Fitting a minibinder to a secretion sorting domain

How can a helical protein cover exposed hydrophobic side chains while also accommodating the charges beside them? This site on the secretion system C-terminal sorting domain-containing protein from Chitinophagaceae poses that problem, with nonpolar strand residues lying near both acidic and basic groups.

Target sequence: MSTSTLTEDRSQKRVQRITVYPNLVTQKKFWLQLYNVEQCVFTVQLYSLAGQQVFKHFLYHADFYSNHTILLPNHLPRGIYKVAVRYGDNHYVQPIVID

Starting minibinder, 69 residues: MSKKEYKEFLKALKDIKGNAKNRKEAARLAMIYMAMLMRRRGYSRKEGKEYYRRKIRKYFKKVFGGEEQ

Modelled complex:
């Protein structure tokens, strides 16, 4: 980078992302991608639409980026569920469909 | 889609309405659920996304109070 093409230094926050995919789970697993978020213990929970917790998993995020495979119990009925990701004082929720 | 599957789909739309934060999220989730149903039957094109997308959007427009998109 040369100083002759000065760009404003945006030292503001870098983009933070939590990504849960796929939206249609067909192989009894999904992935959690953590990008530029707090480096701490993450709690991943799965809830039925009735609010029953059917799964809970702890993981540790210690890098700028990490990708985690979340293996699900084999006996979950097909349907709509909510993935809850908790870390520090934060909470992220995303619905998914399990086939 | 059979009558039985269609009734199950309609029930799922009610569950989605109660658990989605807005009409757009509800419609998206319903489309994912429909994709699951079509996958199980091996259908790909003719009962297709656009037909069910319109039905899904129409339903949620009604139940969320008719807000314009």
């Amino acid at each position: 980078m040369s100083t002759s093409t000065l760009t404003e230094d945006r030292s503001q926050k870098r983009v933070q992302r939590i990504t849960v995919y796929p939206n249609l789970v067909t192989q009894k697993k999904f992935w959690l991608q953590l990008y530029n978020v707090e480096q701490c213990v993450f709690t991943v929970q799965l809830y039925s639409l009735a609010g029953q917790q059917v799964f809970k998993h702890f993981l540790y995020h210690a890098d700028f980026y990490s990708n985690h495979t979340i293996l699900l119990p084999n006996h979950l009925p097909r349907g709509i569920y909510k993935v809850a990701v908790r870390y520090g004082d934060n909470h992220y929720v995303q619905p998914i469909v399990i086939d | 889609m059979s009558k039985k599957e269609y009734k199950e789909f309609l029930k799922a739309l009610k569950d989605i309405k109660g658990n989605a934060k807005n009409r757009k999220e509800a419609a998206r989730l319903a489309m994912i659920y429909m994709a699951m149903l079509m996958r199980r039957r091996g259908y790909s094109r003719k009962e297709g996304k656009e037909y069910y997308r319109r039905k899904i959007r129409k339903y949620f427009k009604k139940v969320f109070g008719g807000e314009e998109q």

The target's strands present Ile80, Lys82, Pro95 and Val97, and its loops add Asn23, Leu24, Thr26, Leu49, Arg78 and Asp99. Every structure, gain, loss and neutral effect described here is computed, not measured. Each design is compared with the baseline, the best design up to that point.

1. Q: What does Met36His in the binder's helix 2 do? A: It is expected to hurt greatly. Met36 lies against target Leu24, Arg78, Val97 and Asp99, whereas the mutant cannot be placed reliably. A polar, rigid ring may be a poor substitute for a flexible nonpolar chain, and Met36 stays.

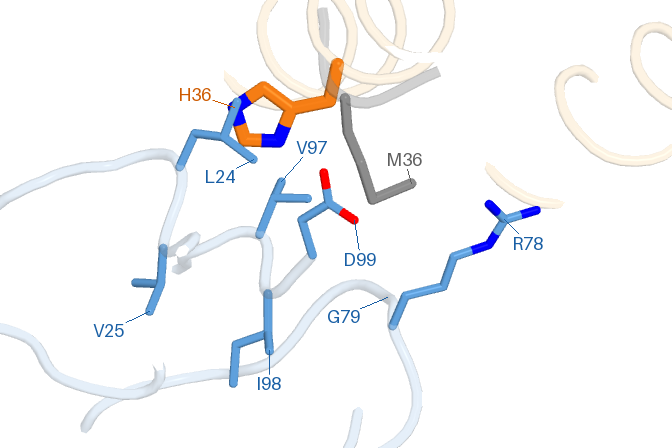
Met36His overlaid on the earlier pose near target Leu24, Arg78, Val97 and Asp99, with the old side chain gray, the new one orange and target residues blue. Dashes in these pictures mark polar contacts in a single prediction; the text counts only contacts that most of the models share.

2. Q: How does Arg40Pro, a turn along helix 2, fare? A: This is a far poorer predicted binder, so it is dropped. Arg40 forms a salt bridge with target Asp99 and touches target Arg78 despite their like charges. The mutant has no dependable pose; proline cannot make that bridge and probably distorts the helix.

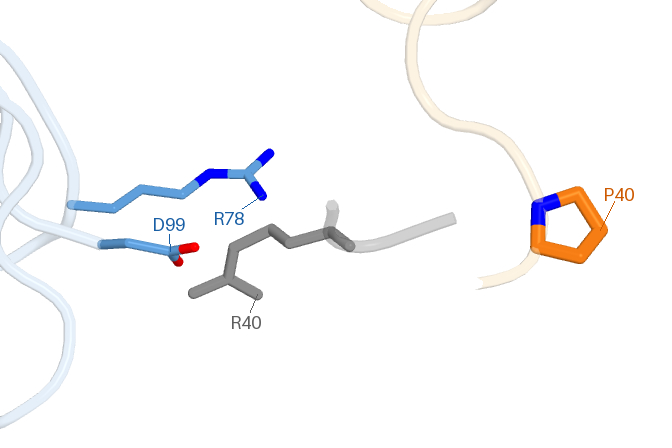
Arg40Pro overlaid on the earlier pose, beside target Arg78 and Asp99.

3. Q: What follows from Leu29Val in helix 2? A: Predicted binding falls sharply, and leucine is retained. Leu29 rests on target Pro95, but the mutant's position is uncertain. Valine is shorter and less suited to helices, either of which could matter.

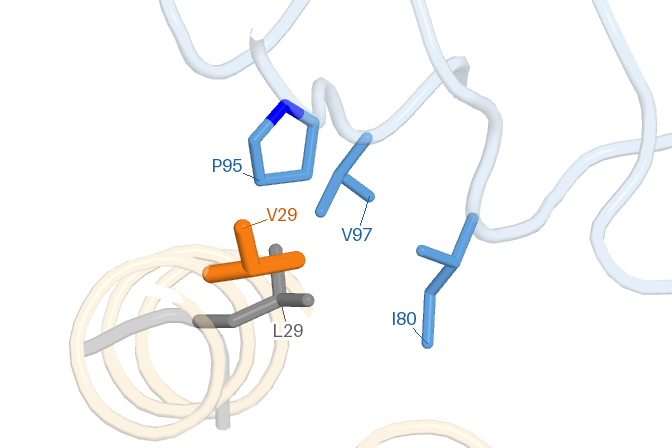
Leu29Val overlaid on the earlier pose, with target Ile80, Pro95 and Val97.

4. Q: What happens when helix 2 takes both Ile32Leu and Arg39Lys? A: The pair is expected to hurt badly and is set aside. Ile32 contacts target Asn23, Leu24 and Val97, while Arg39 touches target Thr26 and pairs with Asp99. Although hydrophobicity and charge are preserved, no convincing complex emerges, and neither mutation can be blamed alone.

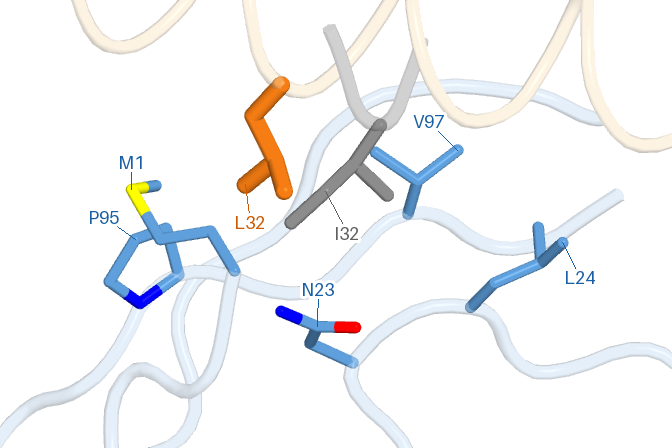
Ile32Leu with target Asn23, Leu24, Pro95 and Val97.

5. Q: How does Asn19Gln in helix 1 compare? A: It gives a much poorer predicted binder, leaving the baseline unchanged. Asn19 sits against target Leu49 and Lys82 and hydrogen-bonds to the latter. An extra methylene might misplace the amide, but the mutant's pose is too uncertain to tell.

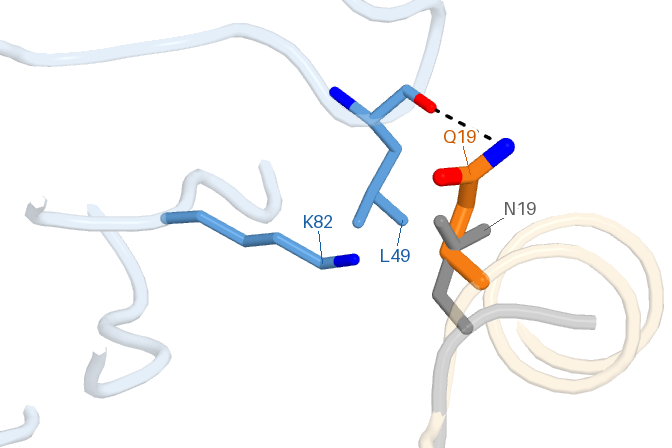
Asn19Gln beside target Leu49 and Lys82.

6. Q: What about Asn19Phe in helix 1 with Ile32Leu in helix 2? A: Together they are expected to help, and both enter the baseline. Phe19 gives up the hydrogen bond but still touches target Leu49 and Lys82 and now reaches Ile80. Leu32 keeps target Asn23 and Val97, though it and binder Met36 both lose target Leu24. The ring plausibly covers more nonpolar surface, but the credit cannot be divided.

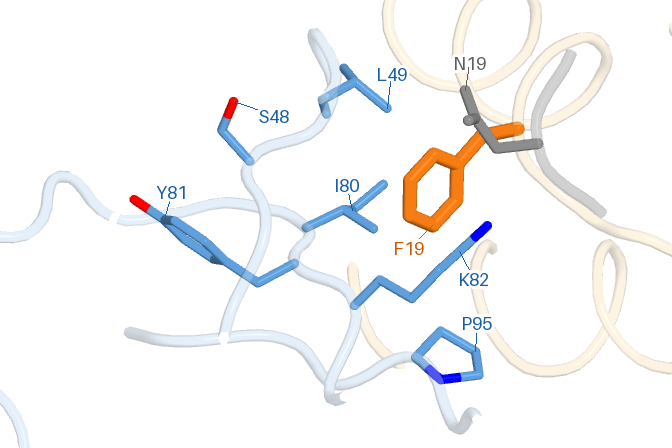
Asn19Phe among target Leu49, Ile80, Lys82 and Pro95.

7. Q: Where do Leu29Tyr and Leu32Ser take helix 2? A: The design is a far poorer predicted binder, so both leucines remain. In the baseline, Leu29 meets target Ile80 and Pro95, and Leu32 meets target Asn23 and Val97. The mutant finds no reliable placement. Crowding by tyrosine, lost nonpolar contact with serine, or both could be responsible.

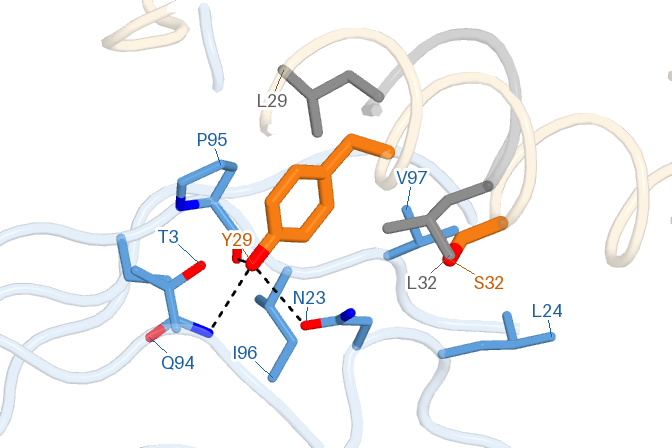
Leu29Tyr and Leu32Ser with target Asn23, Leu24, Pro95 and Val97.

8. Q: What is the effect of Ile56Gly in helix 3? A: It is expected to help and is carried forward. Neither residue makes steady contact with the target, so the contacts do not explain the gain. Glycine usually destabilizes helices, which makes this a poor basis for a general rule.

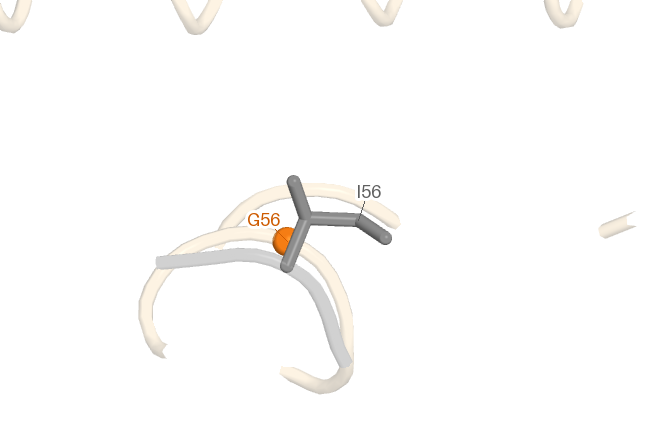
Ile56Gly, with no target residue near enough to draw.

9. Q: How does Lys21Ser, in a binder loop, turn out? A: The result is a poorer predicted binder, and Lys21 stays. This position has no persistent target contact before or after, leaving the cause unclear.

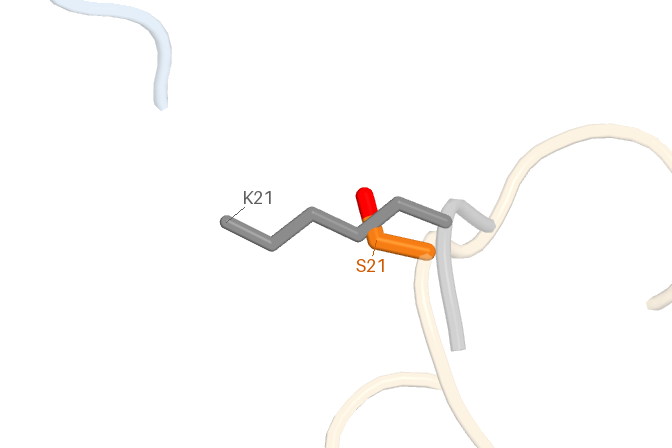
Lys21Ser, with no target residue close enough to appear.

10. Q: What comes of Phe19Tyr in helix 1 plus Arg40Lys in helix 2? A: They are expected to hurt substantially, and neither is kept. Tyr19 retains target Leu49 and Lys82 but exchanges Ile80 for Pro95. Lys40 remains beside the positive target Arg78 while losing the salt bridge to Asp99. Uncompensated repulsion or a ring shifted by its hydroxyl could contribute.

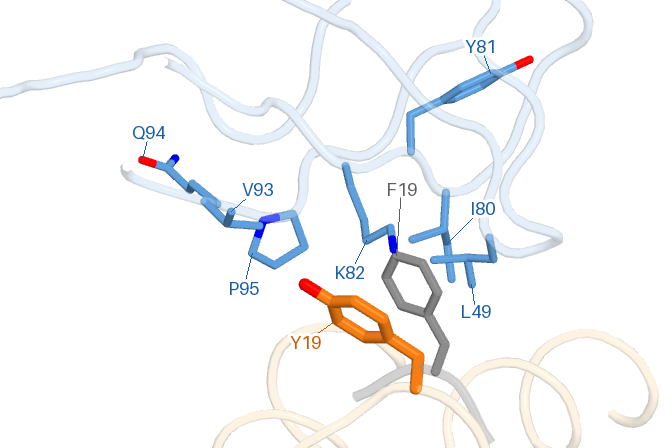
Phe19Tyr near target Leu49, Ile80, Lys82 and Pro95.

11. Q: What does Met36Lys do in helix 2? A: Predicted binding is much weaker, so methionine stays. Met36 contacts target Arg78, Val97 and Asp99; the lysine design has no trustworthy pose. Even with an acid nearby, a positive charge may sit badly between the target's valine and arginine.

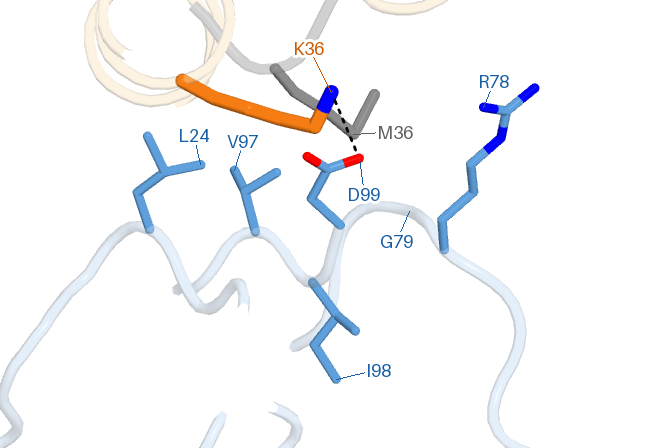
Met36Lys with target Leu24, Arg78, Val97 and Asp99.

12. Q: How does Arg45Ile in helix 3 fare? A: It makes a better predicted binder, which becomes the baseline. Both side chains lie against target Leu24. Since the partner is unchanged, the likely advantage is chemical: a nonpolar side chain suits leucine better than a long, charged one.

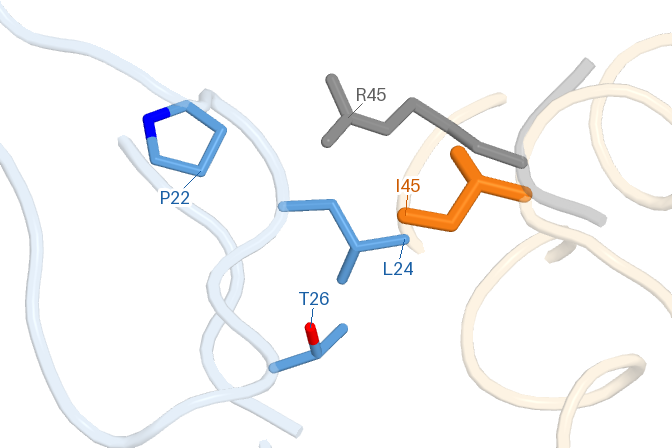
Arg45Ile beside target Pro22, Leu24 and Thr26.

13. Q: What happens with Ala35Ser and Arg39Glu in helix 2? A: The combination is expected to hurt severely and is discarded. Ala35 only grazes target Leu24, while Arg39 contacts target Thr26 and bridges to Asp99. The mutant cannot be positioned with confidence. Repulsion between the new glutamate and that aspartate is plausible, although serine may also contribute.

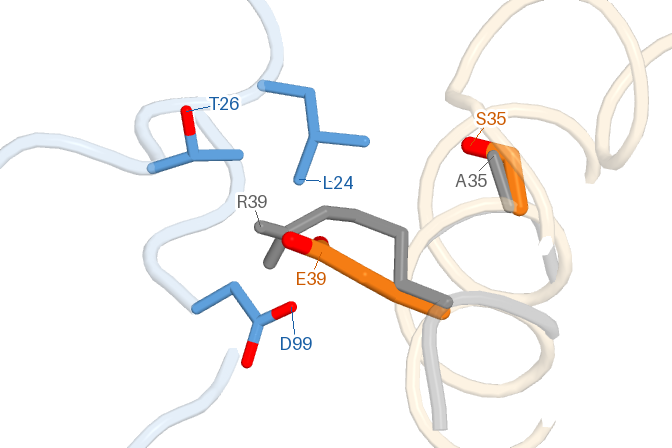
Ala35Ser and Arg39Glu overlaid on the earlier pose, with target Leu24, Thr26 and Asp99.

14. Q: How do Met36Val and Arg40Ala in helix 2 compare with the baseline? A: They yield a much poorer predicted binder and are not adopted. Val36 keeps target Arg78 and Asp99 but misses Val97, and Ala40 makes no steady contact, removing a salt bridge. Binder Arg39 also loses target Thr26. New contacts from binder Leu32 to target Leu24 and binder Tyr33 to target Gly79 apparently cannot compensate.

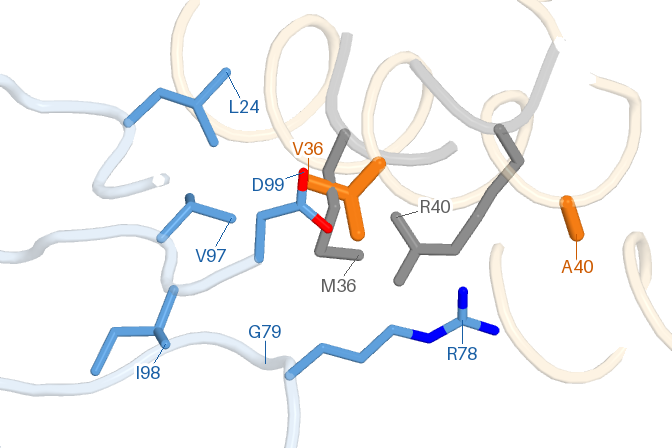
Met36Val and Arg40Ala near target Leu24, Arg78, Val97 and Asp99.

15. Q: What is the effect of Leu29Ser in helix 2? A: It is expected to hurt greatly, so Leu29 remains. Leucine rests against target Pro95, whereas serine only brushes Ile80, Pro95 and Val97. Binder Tyr33 also loses target Ile80. As with valine earlier, the side chain may be too short to fill this space.

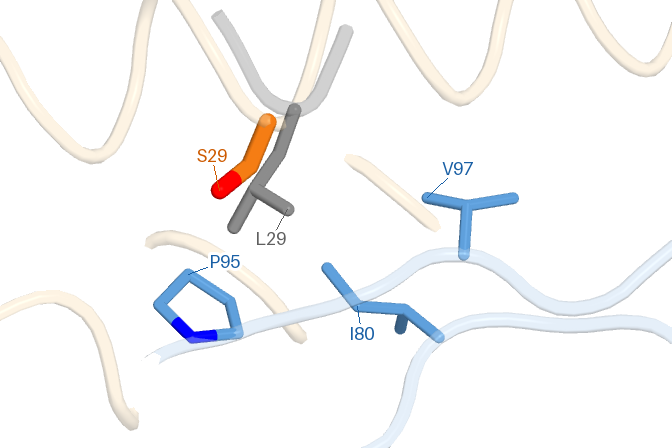
Leu29Ser with target Ile80, Pro95 and Val97.

16. Q: What about Leu29Ile with Tyr33Ala, also in helix 2? A: This is a far poorer predicted binder, and the baseline stands. Ile29 keeps target Pro95 and adds Ile80, and binder Phe19 gains target Tyr81. However, Ala33 loses tyrosine's contact with target Ile80, and binder Arg40 loses its bridge to target Asp99. Those losses may outweigh the gains, but either mutation could be the cause.

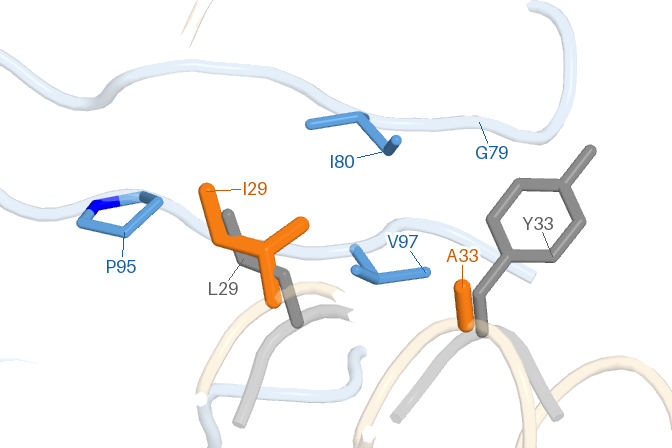
Leu29Ile and Tyr33Ala with target Gly79, Ile80, Pro95 and Val97.

17. Q: What does Tyr33Val do in helix 2? A: It is expected to make little difference, and the baseline keeps tyrosine. Both residues contact target Ile80, suggesting that a smaller nonpolar group can serve here without the ring or hydroxyl.

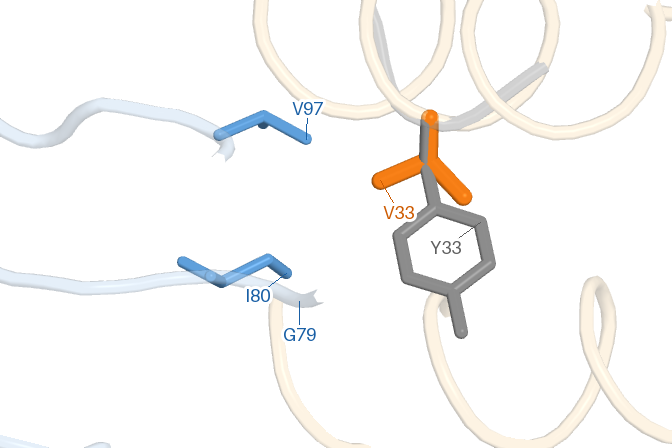
Tyr33Val beside target Gly79, Ile80 and Val97.

The best design overall carries Asn19Phe, Ile32Leu, Arg45Ile and Ile56Gly. It is a far better predicted binder than the start, with a confidently modelled interface.

Final sequence: MSKKEYKEFLKALKDIKGFAKNRKEAARLAMLYMAMLMRRRGYSIKEGKEYYRRKGRKYFKKVFGGEEQ

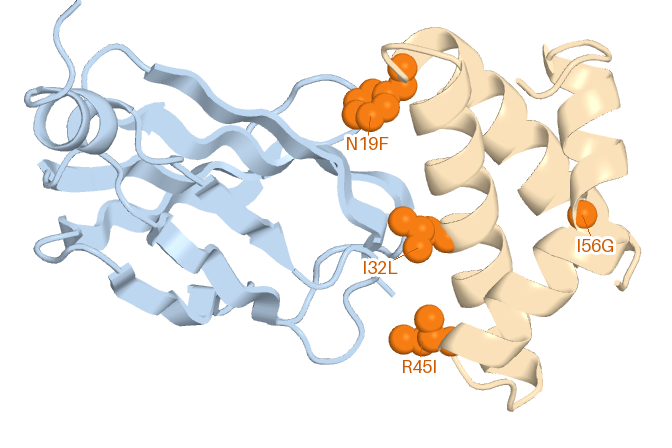
The final complex, with the target pale blue, the binder pale orange and side chains that differ from the start as orange spheres.

The predictions favor nonpolar coverage of the target's hydrophobic residues. Binder Phe19 spans target Leu49, Ile80, Lys82 and Pro95, and binder Leu32 meets target Asn23 and Val97, though these two were favored only as a pair. Binder Leu29 on target Pro95 and binder Met36 beside target Val97 look especially demanding. Isoleucine is preferred to arginine at binder position 45, against target Leu24, while binder position 33 accepts tyrosine or valine against target Ile80.

At the charged edge, the predictions favor keeping binder Arg39 and Arg40 paired with target Asp99, although most of that evidence comes from double mutations. Binder Glu8 pairs with target Arg78 but is untested. Binder Lys21 and Gly56 are also preferred, for reasons the contacts do not reveal. The changes to avoid in the binder are shortening Leu29, putting histidine or lysine at 36, glutamine at 19 or proline at 40, and giving up the salt bridges to target Asp99.